Biochemist: The target is a bacterial YdcH family protein, possibly one domain of it, and the site is a mostly helical surface. The design is an 84-residue minibinder.

Target sequence: MFPEYRDLISDLRESHPRFQSLFEKHNQLDLEIVQLEGPNGTGYSDKVVRLKKEKLHIKDEMQRILQAESLK

Starting binder: QASEEALIALAKELLPGESDSTVERIVRDSRRALEERTITAEIKRAAQNVLADLSTYADLVEFSPEEQEALEDLIELFRRVANN

Structure prediction before any mutation:
């Protein structure tokens, strides 16, 4: 049985302050990376690498929260 | 390529802060603006906000193959609008 996180994510964006903050930061990082890489995805700066690493860390933390909340 | 109806249905599900009619307008206006090459600052700003949300859901959620196709089409639509 695969838990569907879609509804849980929507709930946590409204009810879980830390998850809301992580989601917003992930969004900010996505947009900054898109701007730096350009439409063809040709960006290759150290800043893009650091932003992608930060984004991955935020994704991991959101996944930990999702897993914990899905067990309740 | 997913139908416009499929794109709108998925967008409504993933954008809970927007009314259904607003979601429909954003998708349809973005497609028209791109086809006619009439992208305004307002449409671009709306596309940027939607793109960020959709990309984050795509990073966290496994979708069915049909939904994944619609999601990828939505992301590409809004990426093209946001980068124009």
């Amino acid at each position: 049985m695969f838990p569907e996180y879609r509804d849980l994510i929507s709930d946590l964006r409204e009810s879980h302050p830390r998850f809301q903050s992580l989601f917003e930061k992930h969004n900010q990082l996505d947009l900054e990376i898109v701007q730096l890489e350009g439409p063809n995805g040709t960006g290759y700066s150290d800043k893009v690498v650091r932003l992608k690493k930060e984004k991955l860390h935020i994704k991991d933390e959101m996944q930990r929260i999702l897993q914990a909340e899905s067990l309740k | 390529q997913a139908s416009e109806e499929a794109l709108i249905a998925l967008a409504k599900e993933l954008l809970p802060g927007e009314s259904d009619s607003t979601v429909e307008r954003i998708v349809r206006d973005s497609r028209r603006a791109l086809e006619e090459r009439t992208i305004t600052a307002e449409i671009k700003r709306a596309a940027q906000n939607v793109l960020a949300d959709l990309s984050t859901y795509a990073d966290l959620v496994e979708f069915s193959p049909e939904e994944q196709e619609a999601l990828e089409d939505l992301i590409e639509l809004f990426r093209r609008v946001a980068n124009n």

How do they meet?

Structural biologist: Every structure and binding outcome here is a computed prediction, with no experimental measurement behind it. Binder helix 3 lies across target I9, F23 and M62, which are hydrophobic, and meets polar target R13, H26, N27 and K59. Several binder residues surround target R6, and helix 4 reaches a target loop at P39.

Biochemist: Each binder mutant is compared with the parent sequence, the best design so far. What do A52G and T56L do together?

Structural biologist: A52 rests against target N27 and L31. T56 contacts target F23 and hydrogen-bonds to target H26 and N27. The predicted effect is strongly negative. Glycine only grazes the surface, while leucine meets target F23, H26 and M62 without hydrogen bonding. Losing those bonds may matter, though neither substitution is isolated.

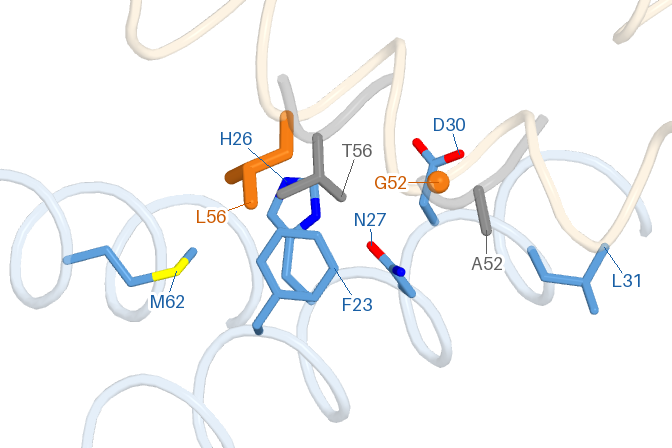
T56L and A52G near target F23, H26 and N27, with old side chains gray, new ones orange and target residues blue. These views use one predicted model apiece and draw its polar contacts as dashes; the discussion ignores those that don't recur across predictions.

Biochemist: What about D53T with L60Y?

Structural biologist: D53 forms a salt bridge with target R13 and a hydrogen bond with target N27; L60 sits against target I9 and M62. The calculation heavily disfavors this mutant and cannot place it reliably. Lost charge or added bulk could be responsible.

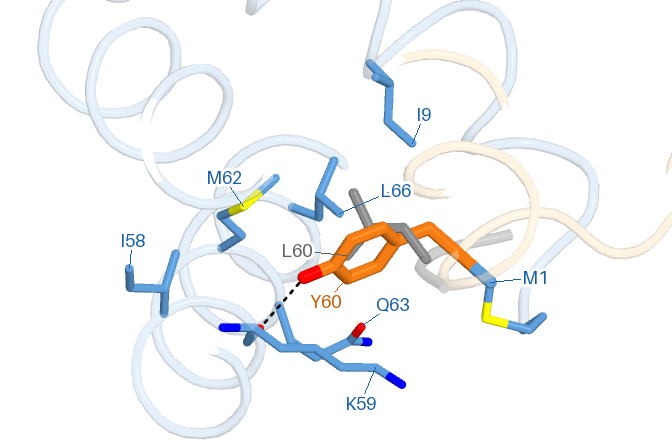
L60Y beside target I9, K59 and M62.

Biochemist: And A52Y alone?

Structural biologist: Replacing the alanine against target N27 and L31 is predicted to be deleterious. Tyrosine keeps both neighbors and adds target D30, but binder N83 loses target P39. The large ring may shift how the binder sits.

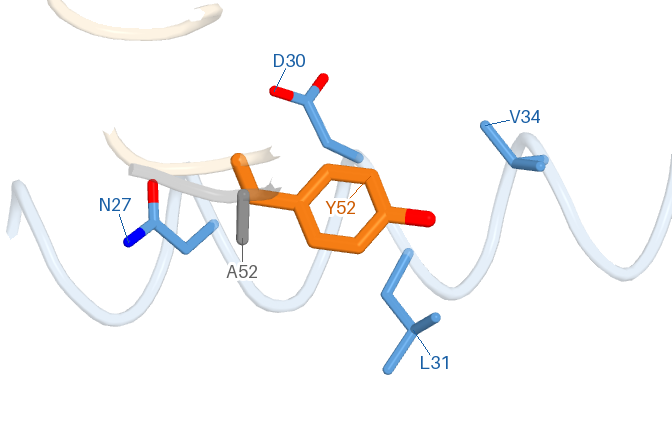
A52Y with target N27, D30 and L31.

Biochemist: How do E13Q and D59R fare?

Structural biologist: E13 pairs with target R6, while D59 pairs with target K59 and hydrogen-bonds to target H26. The combination is computed to be highly unfavorable. No dependable binding geometry emerges, plausibly because two salt bridges are removed and a positive charge is introduced beside a lysine.

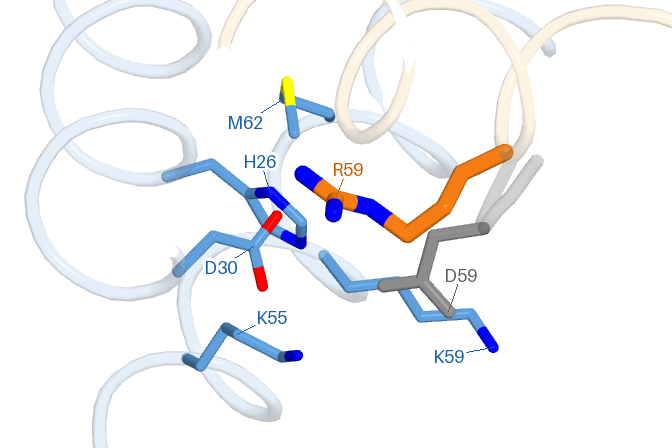
D59R overlaid on the parent's pose, near target H26 and K59.

Biochemist: Suppose the substitutions are F63E and R79V.

Structural biologist: F63 lies against target R6, and R79 hydrogen-bonds to the backbone of target P39. This mutant is predicted to bind far more weakly. E63 gains a salt bridge with target R6, but V79 only brushes target V34. Apparently the new charge pair cannot make up for what is lost.

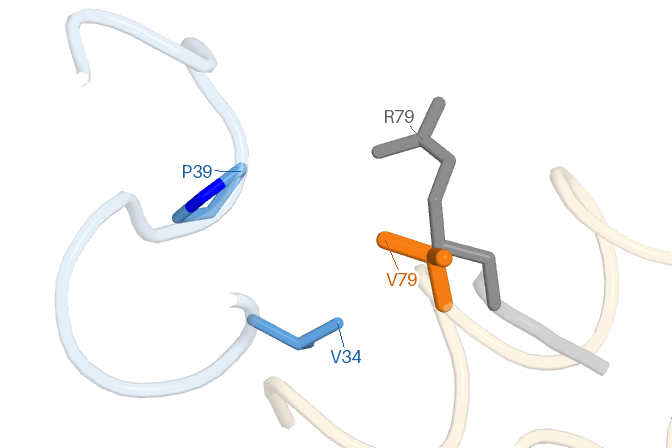
R79V near target V34 and P39.

Biochemist: What happens with T56Y and N83Y?

Structural biologist: T56 bonds to target H26 and N27, and N83 touches target P39. The predicted effect is very negative, and the binder's placement becomes uncertain. Tyrosine may be too large for threonine's space, but either substitution could contribute.

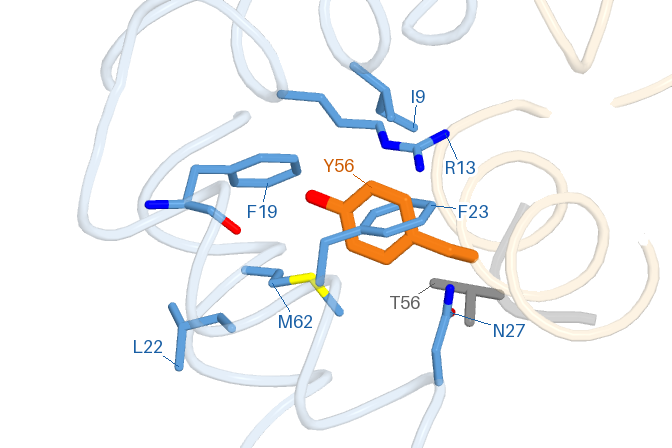
T56Y overlaid on the parent's pose, among target F19, F23 and N27.

Biochemist: And L60P with E67Q?

Structural biologist: L60 contacts target I9 and M62; E67 makes a salt bridge with target R6. The pair is predicted to be severely deleterious, with no trustworthy arrangement of the complex. Proline probably disrupts helix 3, and glutamine lacks the charge for the bridge.

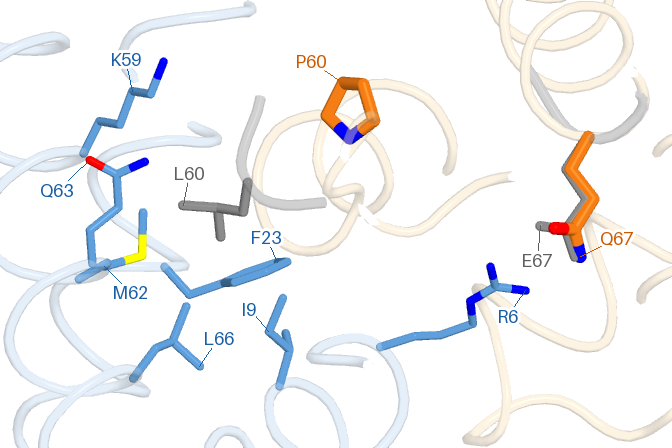
L60P and E67Q overlaid on the parent's pose, with target R6, I9 and M62.

Biochemist: What does S55M do?

Structural biologist: S55, in helix 3, scarcely reaches target D30. This substitution is favored by the calculation and enters the parent sequence. Methionine lies against target D30 and V34, so its long, flexible side chain likely covers surface that serine leaves unused.

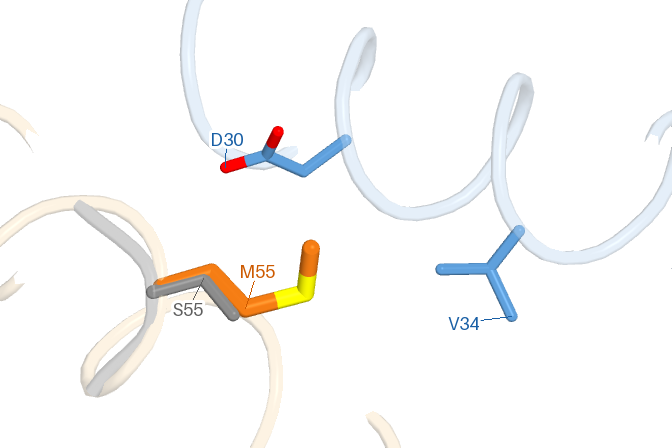
S55M beside target D30 and V34.

Biochemist: How about Q48L with A52N?

Structural biologist: Q48 skims target L31 and Q35, while A52 rests on target N27 and L31. The result is computed to be very unfavorable. Leucine settles against target L31, but N52 makes only faint contact, and binder M55 loses target V34. The helix may sit less snugly.

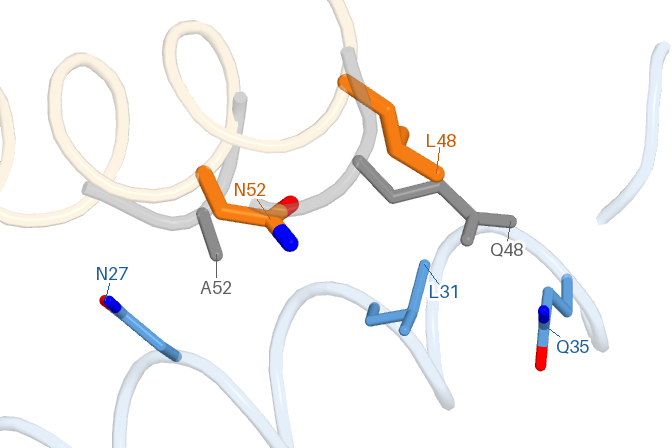
A52N and Q48L with target N27, L31 and Q35.

Biochemist: What about D53Y?

Structural biologist: The aspartate engages target R13 and N27, and this mutant is predicted to bind much more weakly. Tyrosine leans on target F23 and N27 without the salt bridge or hydrogen bond, and binder D59 loses its bridge to target K59. Aromatic packing seems a poor replacement here.

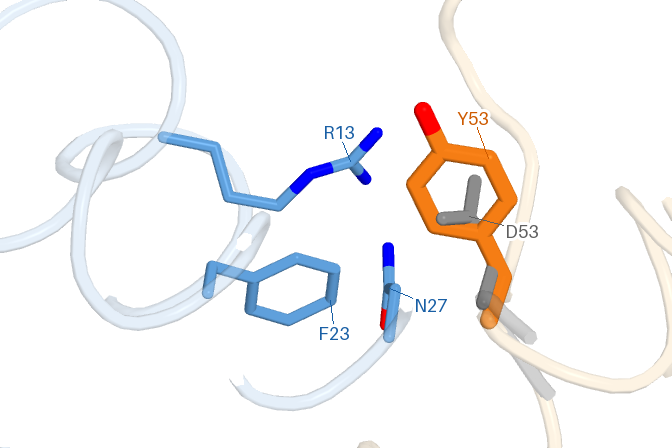
D53Y among target R13, F23 and N27.

Biochemist: And D53H together with E62Y?

Structural biologist: D53 has those same partners; E62, in a loop, lightly touches target E4 and R6. The calculation strongly disfavors the pair. Histidine meets target F23 and tyrosine meets target F2, but the bridges to target R13 and K59 vanish again. That repetition suggests position 53 needs its charge.

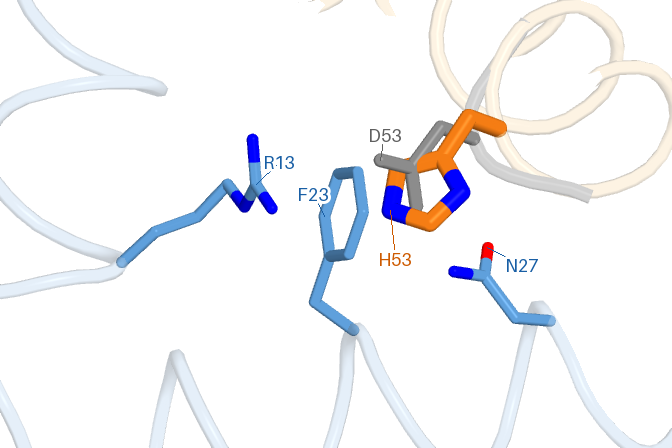
D53H near target R13, F23 and N27.

Biochemist: What comes of L10Y with Q48L?

Structural biologist: L10 has no consistent target contact, and Q48 just reaches target L31 and Q35. The predicted effect is negative. Y10 also stays off the interface, L48 contacts target L31, and binder T56 gains a hydrogen bond to target D30. These contacts do not explain the decline.

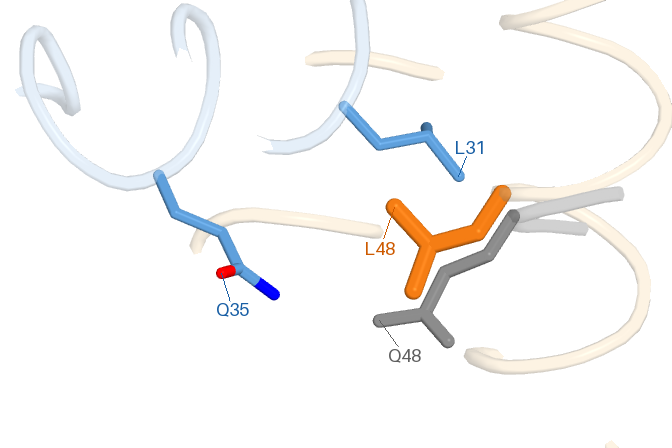
Q48L beside target L31 and Q35.

Biochemist: What does A52G do by itself?

Structural biologist: It removes the methyl group facing target N27 and L31, and is predicted to be neutral, so the parent sequence keeps alanine. Glycine makes little contact, but binder L51 now meets target L31 and binder R79 meets target V34, perhaps compensating. This points to T56L as the liability in the earlier pair, although the parent has since changed.

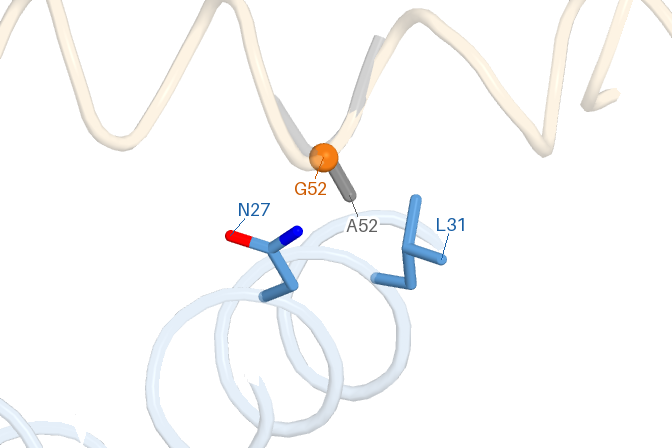
A52G with target N27 and L31.

Biochemist: And D53E?

Structural biologist: D53 links to target R13 and N27. The computed effect is negligible, and aspartate stays. Glutamate preserves both interactions, though it approaches the like-charged target E24. That supports a need for a carboxylate, with some freedom in length.

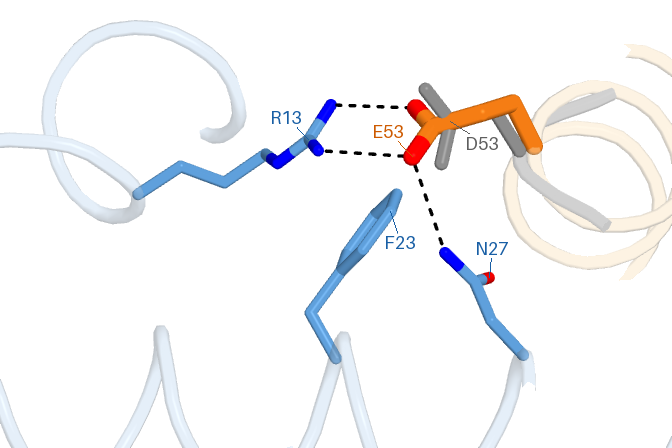
D53E alongside target R13, F23 and N27.

Biochemist: What about E13D?

Structural biologist: E13 forms a salt bridge with target R6. Shortening it is predicted to be neutral and is not carried forward. Aspartate retains the bridge, so either acid appears to serve.

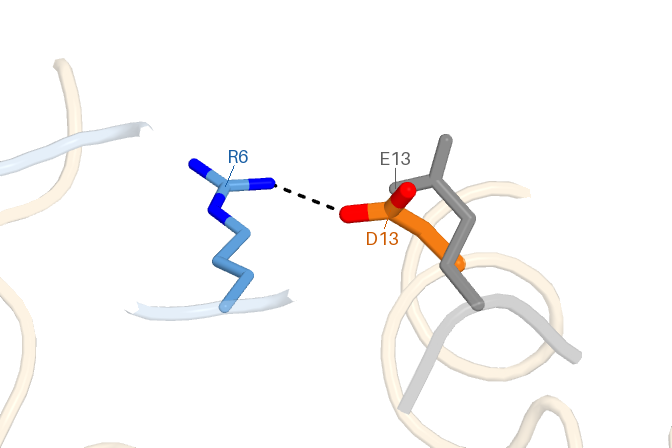
E13D beside target R6.

Biochemist: How do E35R and A82V fare?

Structural biologist: Neither E35, in helix 2, nor A82, in helix 4, touches the target steadily. The pair is predicted to be beneficial, and both join the parent sequence. The new residues make no steady contact either, so the interface offers no explanation, and neither can take the credit alone.

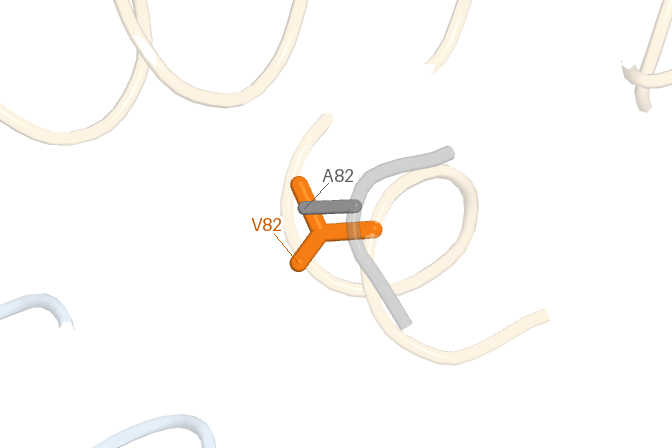
A82V, with no target residue close enough to be drawn.

Biochemist: And Y57F with N83L?

Structural biologist: Y57 lies against target I9 and F23 and hydrogen-bonds to target S10; N83 touches target P39. This mutant is predicted to bind more tightly and becomes the parent sequence. Phenylalanine keeps the packing without the hydrogen bond. Leucine spreads across target V34, Q35, G38 and P39, and binder R79 bonds to the backbone of target G38. That broader contact plausibly drives the gain, though the substitutions are not separated.

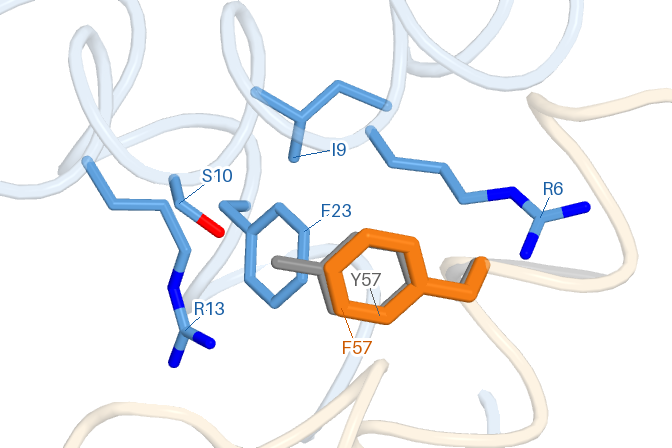
Y57F among target I9, S10 and F23.

Biochemist: What happens with E13R and T56K?

Structural biologist: E13 pairs with target R6, and T56 sits among target F23, H26 and N27. The combination is computed to be strongly unfavorable, leaving no reliable complex to inspect. Arginine would likely repel target R6, and lysine may fit poorly in threonine's place.

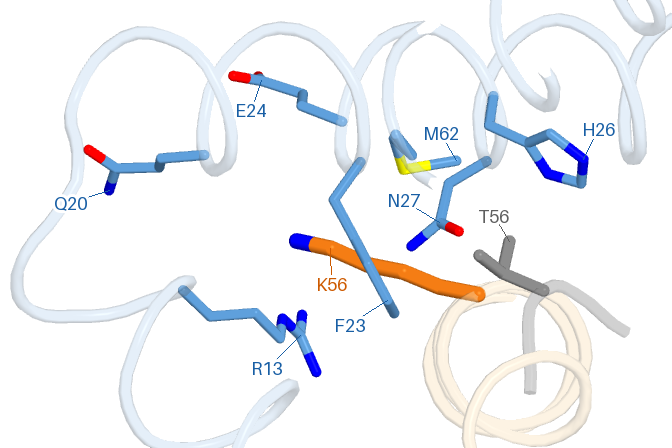
T56K overlaid on the parent's pose, near target R13, F23, H26 and N27.

Biochemist: And E62H with F63Y?

Structural biologist: In this parent, E62 rests on target F2 and F63 on target R6. The predicted effect is negative. Neither replacement holds a steady target contact, which suggests that the binder loop sits differently.

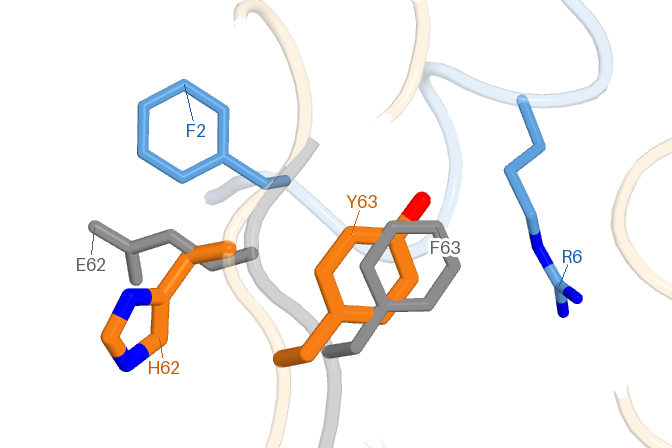
E62H and F63Y with target F2 and R6.

Biochemist: Which design is best overall?

Structural biologist: The one carrying E35R, S55M, Y57F, A82V and N83L. The calculation strongly favors it over the start, and its interface is predicted with confidence.

Final binder: QASEEALIALAKELLPGESDSTVERIVRDSRRALRERTITAEIKRAAQNVLADLMTFADLVEFSPEEQEALEDLIELFRRVVLN

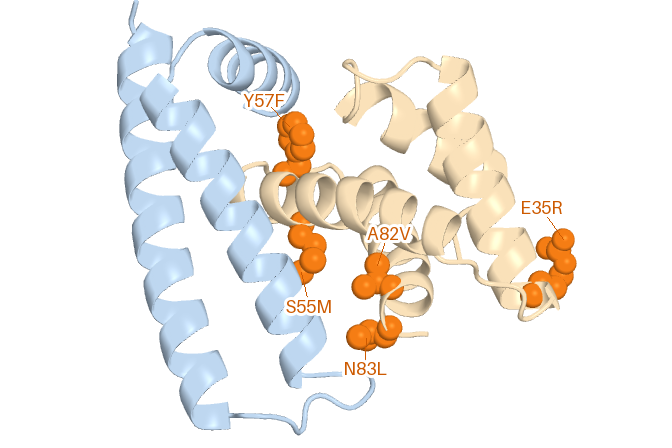
The final complex, with the target pale blue, the binder pale orange and side chains that differ from the start as orange spheres.

Biochemist: So what does this target want from a binder?

Structural biologist: The predictions favor a helix 3 that combines hydrophobic packing with well-placed polar groups. Binder F57 and L60 cover target I9, F23 and M62, while the small, hydroxyl-bearing T56 bonds to target H26 and N27. Acids face the target's positive charges: binder 53 for target R13, binder 59 for target K59, and binder 13 and 67 for target R6. Either acid serves at 13 and 53.

Around that core, they favor methionine at binder 55 and, together with F57, leucine at 83; M55 and L83 both reach target V34. They also favor keeping binder 52 small, E62 and F63 in the loop, and R79 against the target backbone.

The clearest things to avoid are tyrosine at binder 52 and loss of the acid at 53. Paired substitutions also argue against larger residues at 56, proline or tyrosine at 60, and positive charge at 13 or 59. Added packing looks most promising where it leaves the existing salt bridges and the hydrogen bonds of binder 53 and 56 intact.